Designing an antibody Fv against acyl carrier protein

The most distinctive residue of this site is a phenylalanine, an aromatic ring on a helix among mostly polar and charged neighbours. It belongs to an acyl carrier protein from Alphaproteobacteria. No binding was measured; every structure and outcome here came from a prediction model.

Target sequence: MNDITAEVRDIIVFHLGVPEAKITHDARFKDDLGADSLDLVEIVMTCEERFDLEIPTKAAVTLATVGDVVRYIETRQAEPAAPAKSVAVRRPRLSFG

Starting Fv: VH: DVQLQESGPSLVKPSQTLSLTCSVTGDSITSNLWSWIRKFPGNRLEYMGYVRGDGSSVYNPSLKSRISITRDTSKNQYYLDLNSVTTEDTATYYCANSPLEYWGQGTLVTVSA VL: DIVLTQSPATLSVTPGNSVSLSCRASQSVSTVLHWYQQKSHESPRLLIKAASVLMSGIPSRFSGSGSGTDFTLSINSVETEDFGMYFCQQLLSLPFTFGGGTKLEIK

Numbering is sequential along each chain, and binder residues are marked VH or VL. At the start, VH L33, VH Y50, VH S98, VL L91 and VL F96 surrounded that phenylalanine, target F14. Each step was made on the working design, the best so far, and compared with it.

The first step was VH S31N, in CDR-H1, where the serine made a backbone-to-backbone hydrogen bond with target E20. Predicted affinity was conserved. Asparagine made the same bond, which needs no particular side chain, and the mutation was not kept.

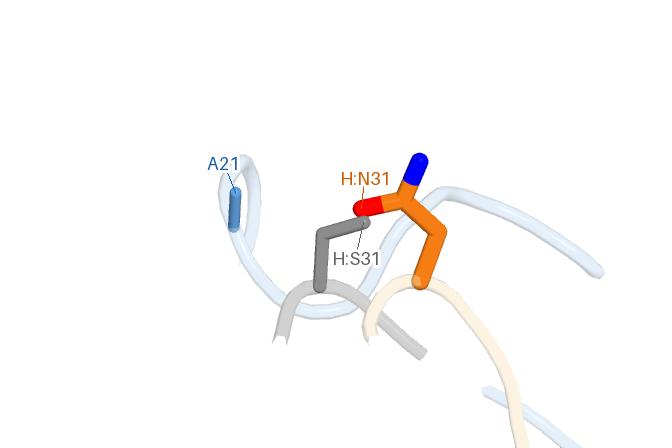
VH S31N near target A21, with the old side chain gray, the new one orange and target residues blue. Throughout, dashed lines are the polar contacts of just the one model drawn; a bond that most other predictions lack is treated as absent in the text.

Next came VH S31L + VL L92N. Besides the serine, this replaced a CDR-L3 leucine lying against target T46 and E49. The variant lost much of its predicted affinity and could not be placed reliably on the target. A polar amide may be a poor substitute for that leucine, though the pair did not separate the two mutations.

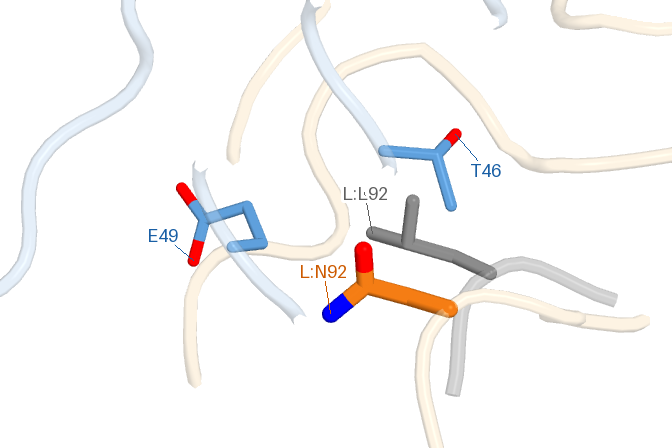
VL L92N with target T46 and E49.

VH S98Q + VL K49Y changed a CDR-H3 serine resting on target F14 and a framework lysine that grazed target H15. Given these mutations, the model expected diminished binding. The binding arrangement became uncertain; both new side chains are bulkier, and either might have crowded the interface.

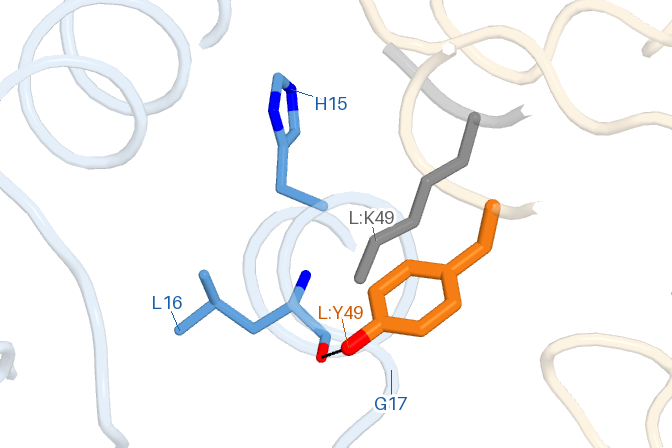
VL K49Y with target H15, L16 and G17.

VH S98R changed the same serine beside target F14 on its own. One would expect this variant to bind far more weakly than the working design. No dependable complex emerged. As with glutamine, a long side chain had replaced a short one, suggesting that there was little room beside the ring.

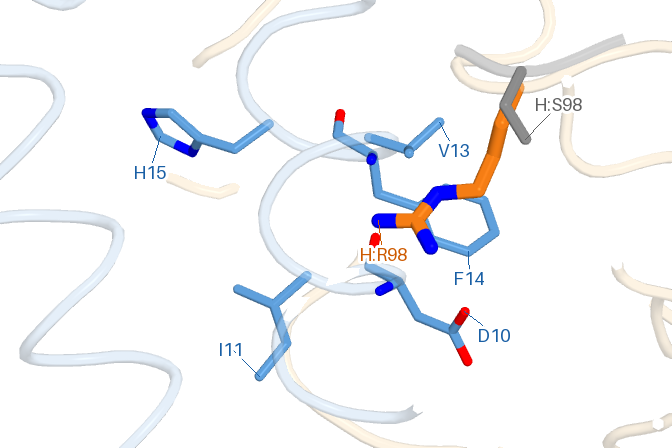
VH S98R laid onto the earlier design's pose, with target D10, I11, V13, F14 and H15.

VH S31L + VH G53S combined the serine bonded to target E20 with a CDR-H2 glycine that only brushed that glutamate. The computed affinity was about the same, so the working design stood. VH L31 retained the backbone bond, VH S53 packed against and hydrogen-bonded to E20, and VH P99 reached target F14, all without net benefit. Leucine's tolerance here pointed to VL L92N as the likelier cause of the earlier loss.

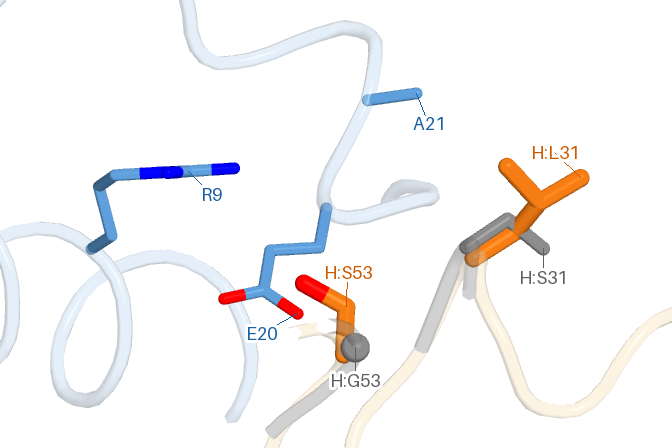
VH S31L + VH G53S with target R9, E20 and A21.

VH G53S + VL L91Y paired the same glycine near target E20 with a CDR-L3 leucine on target F14. The variant gained greatly in predicted affinity and became the working design. VH S53 again bonded to E20, while VL Y91 lay against target H15. VH P99 met F14, and VL L92 and VL S93 formed hydrogen bonds to target R50 and E49, respectively. An aromatic ring is a natural partner for histidine, and the serine had brought no gain in its previous pairing, so the tyrosine plausibly mattered more, although it was not tested alone.

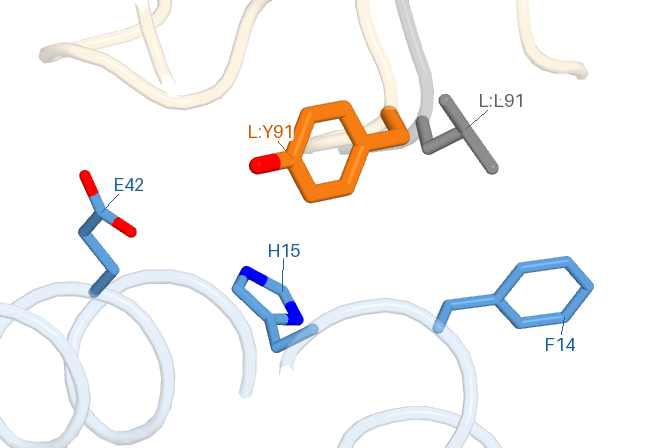
VL L91Y with target F14, H15 and E42.

VH P99N replaced the CDR-H3 proline that now touched target F14. The model expected improved binding, and the mutation was carried forward. Asparagine sat against target G17, in a loop, while the backbone bond from VL L92 to target R50 disappeared. A small polar side chain may suit the exposed backbone around a glycine, but the contacts did not clearly explain the gain.

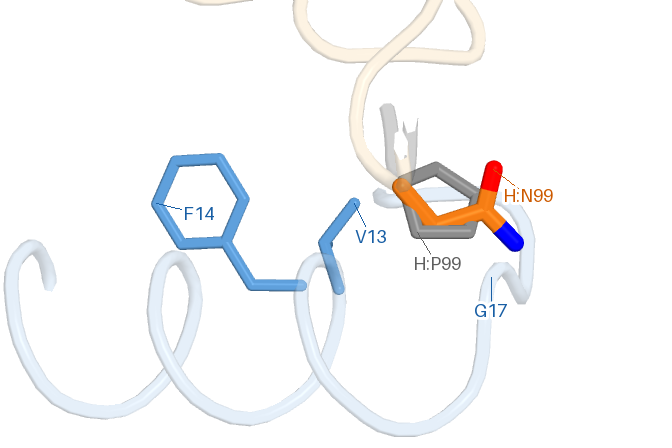
VH P99N with target V13, F14 and G17.

VH N99L + VL T31N altered that asparagine on target G17 and a CDR-L1 threonine hydrogen-bonded to target E42. One would expect this pair to bind more weakly. Leucine still touched G17, VL N31 both bonded to and packed on E42, and the VL L92 bond to target R50 returned. Leucine may have lacked useful polarity, but either mutation could have been responsible.

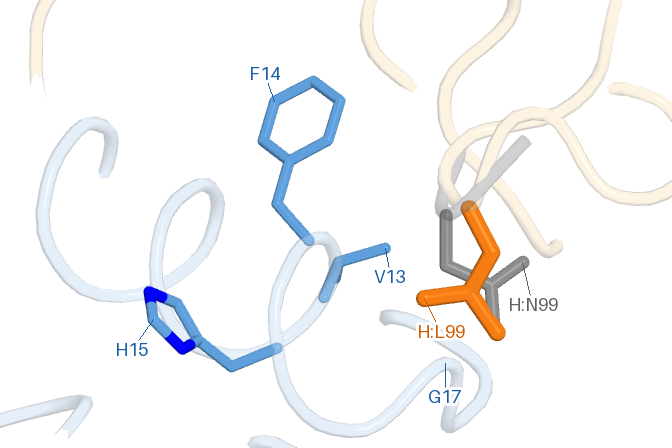
VH N99L with target V13, F14, H15 and G17.

VH N99G removed the side chain next to target G17 altogether. Predicted affinity was compromised. Glycine held no lasting contact with the target and may have loosened CDR-H3. The VL L92 bond to target R50 again returned without rescuing the design.

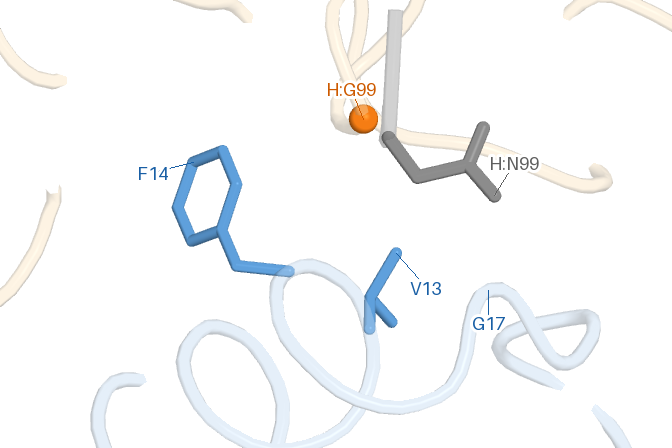
VH N99G with target V13, F14 and G17.

VH R52P + VH S53F changed adjacent CDR-H2 residues: an arginine that packed on and formed a salt bridge with target D10, and the serine bonded to target E20. The variant suffered a large loss of predicted affinity. Its position on the target was left unresolved. Neither new side chain can hydrogen-bond to a carboxylate, and proline may also have distorted the loop.

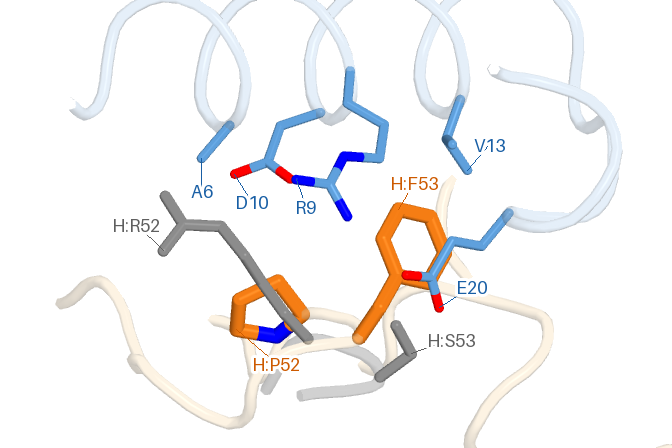
VH R52P + VH S53F with target A6, R9, D10, V13 and E20.

VL L92I revisited the leucine against target T46 and E49. The model expected essentially unaltered binding, and leucine stayed. Isoleucine covered the same residues, suggesting that hydrophobic bulk mattered here more than exact branching.

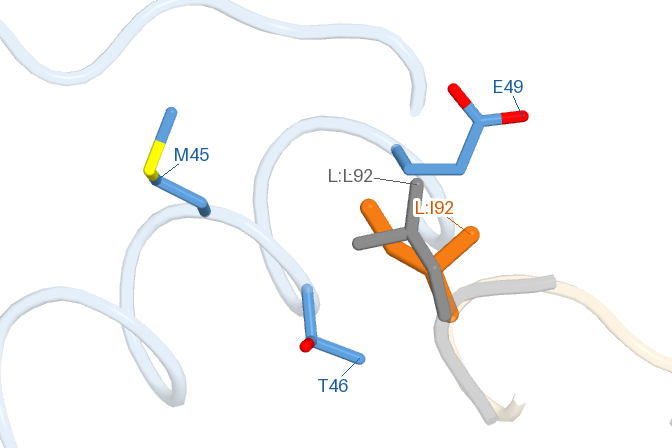
VL L92I with target M45, T46 and E49.

VH Y50K replaced a CDR-H2 tyrosine that hydrogen-bonded to target D10 and packed against both D10 and F14. One would expect this variant to bind much more weakly. The model found no convincing placement. Lysine could in principle pair with aspartate, but it probably could not replace a rigid ring that presented a hydroxyl while covering F14.

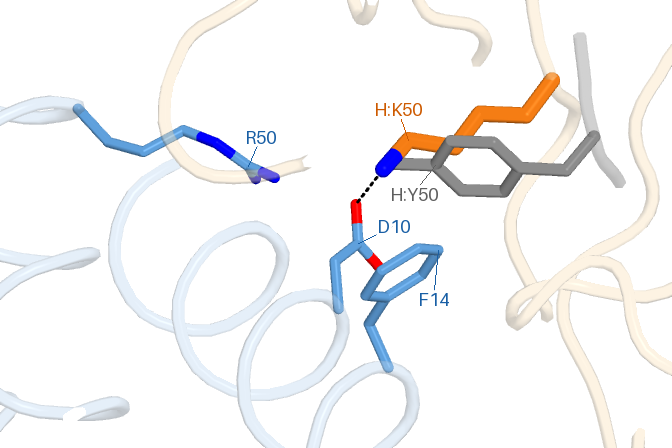
VH Y50K with target D10, F14 and R50.

VH D54N + VL F96R changed a CDR-H2 aspartate that skimmed target M1 and a CDR-L3 phenylalanine on target F14. Predicted affinity was severely compromised, and the modelled complex was unreliable. Putting a charge into the hydrophobic surroundings of F14 seemed the likelier cause, though it was not isolated.

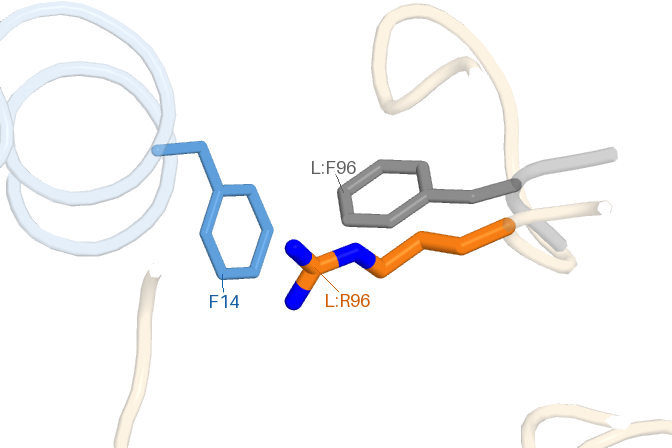
VL F96R with target F14.

VL Y91W enlarged the ring lying against target H15. The variant lost a great deal of predicted affinity. Tryptophan packed on target F14 instead, and new hydrogen bonds involving backbone appeared at target R50 and H15. However, VL V32 lost its packing on target H15 and E42, and VL S93 its packing on target E49. The larger ring apparently pushed its neighbours out of place.

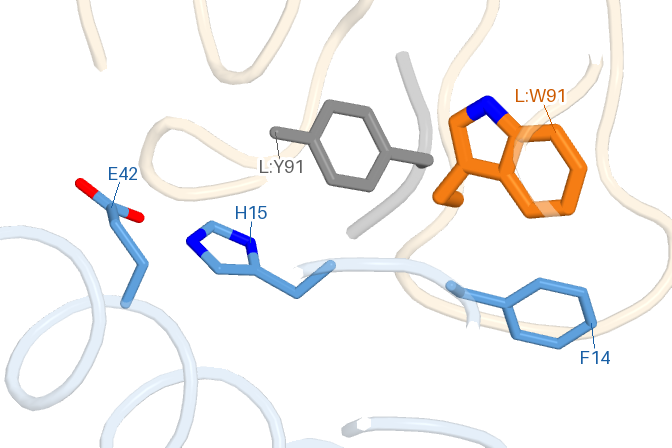
VL Y91W with target F14, H15 and E42.

VH Y50F + VL S93R removed the hydroxyl bonded to target D10 and replaced a CDR-L3 serine resting on target E49. The model expected greatly diminished binding. Phenylalanine kept the packing but not the hydrogen bond, and arginine formed a salt bridge with E49. VH L33 and VH R52 stopped packing on D10, as did VL L94 on target R50. The missing hydroxyl, the bulky arginine or both may have unsettled the interface.

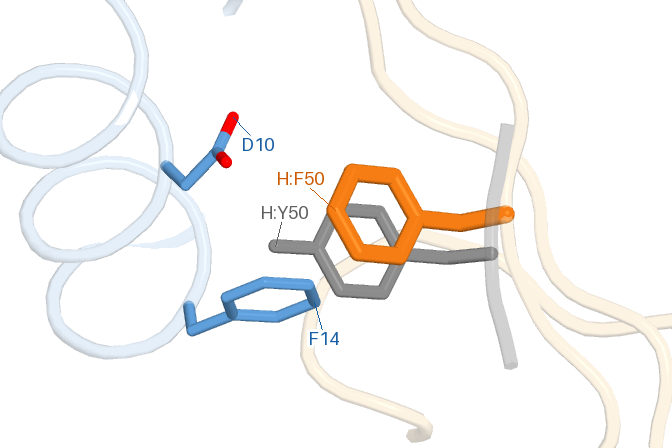
VH Y50F with target D10 and F14.

VL V32I + VL S93A changed a CDR-L1 valine against target H15 and E42, along with the serine on target E49. One would expect this variant to bind more tightly, and it became the working design. Both new residues kept their predecessors' partners, while VH N99 no longer packed on target G17. Isoleucine may have filled its space better, or alanine may have suited the aliphatic part of E49; the credit could not be divided.

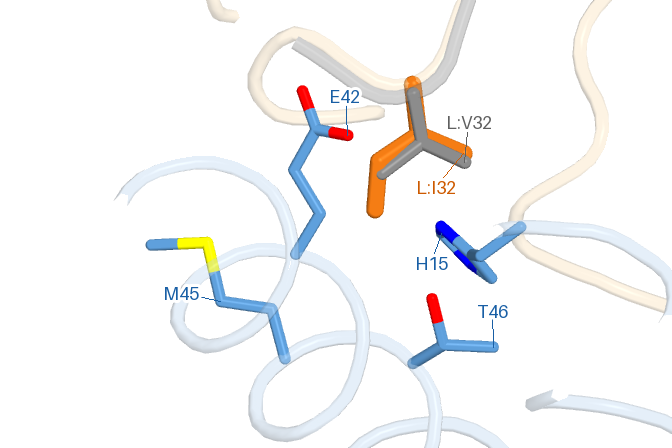
VL V32I with target H15, E42, M45 and T46.

VL L94I + VL F96L altered a CDR-L3 leucine on target R50 and the phenylalanine on target F14. Predicted affinity fell. Both contacts persisted, VH R52 reached target A6, and the backbones of VL Y91 and VL L92 bonded to R50. Losing ring-to-ring packing at F14 may have outweighed these additions, though the isoleucine could also have contributed.

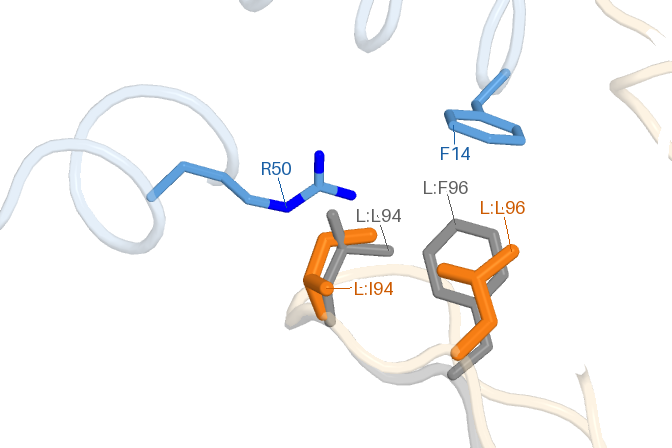
VL L94I + VL F96L with target F14 and R50.

The best design therefore carried VH G53S + VH P99N and VL V32I + VL L91Y + VL S93A. Its interface was confidently modelled, and its predicted binding was far better than that of the start.

Final Fv: VH: DVQLQESGPSLVKPSQTLSLTCSVTGDSITSNLWSWIRKFPGNRLEYMGYVRSDGSSVYNPSLKSRISITRDTSKNQYYLDLNSVTTEDTATYYCANSNLEYWGQGTLVTVSA VL: DIVLTQSPATLSVTPGNSVSLSCRASQSVSTILHWYQQKSHESPRLLIKAASVLMSGIPSRFSGSGSGTDFTLSINSVETEDFGMYFCQQYLALPFTFGGGTKLEIK

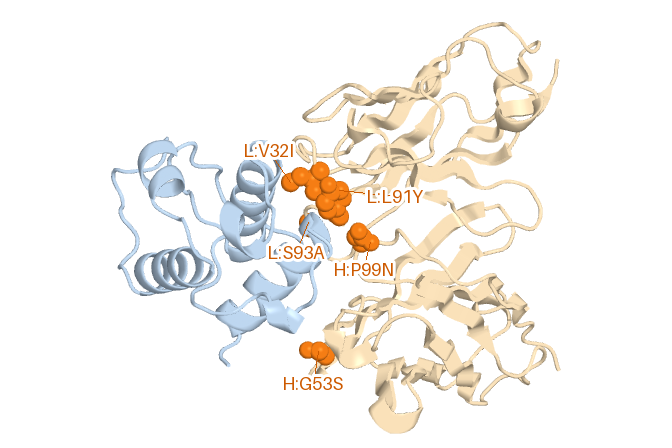
The whole final complex, with the target pale blue, the binder pale orange and side chains that differ from the start as orange spheres.

For this target, the predictions favored enclosing F14 with VH L33, the aromatic VH Y50 and VL F96, and a small residue at VH 98. Target D10 was served by the VH Y50 hydroxyl and the VH R52 salt bridge, and target E20 by VH S53 and the backbone of VH 31, whose side chain mattered little. At target H15, they favored tyrosine over tryptophan at VL 91, with isoleucine beside it at VL 32. Along target T46 and E49, leucine or isoleucine suited VL 92, next to a small residue at VL 93. Asparagine was preferred to proline or glycine at VH 99. The predictions argued against long or charged replacements around F14, against stripping the polar partners from D10, and against trusting an added hydrogen bond or salt bridge when the surrounding packing was lost.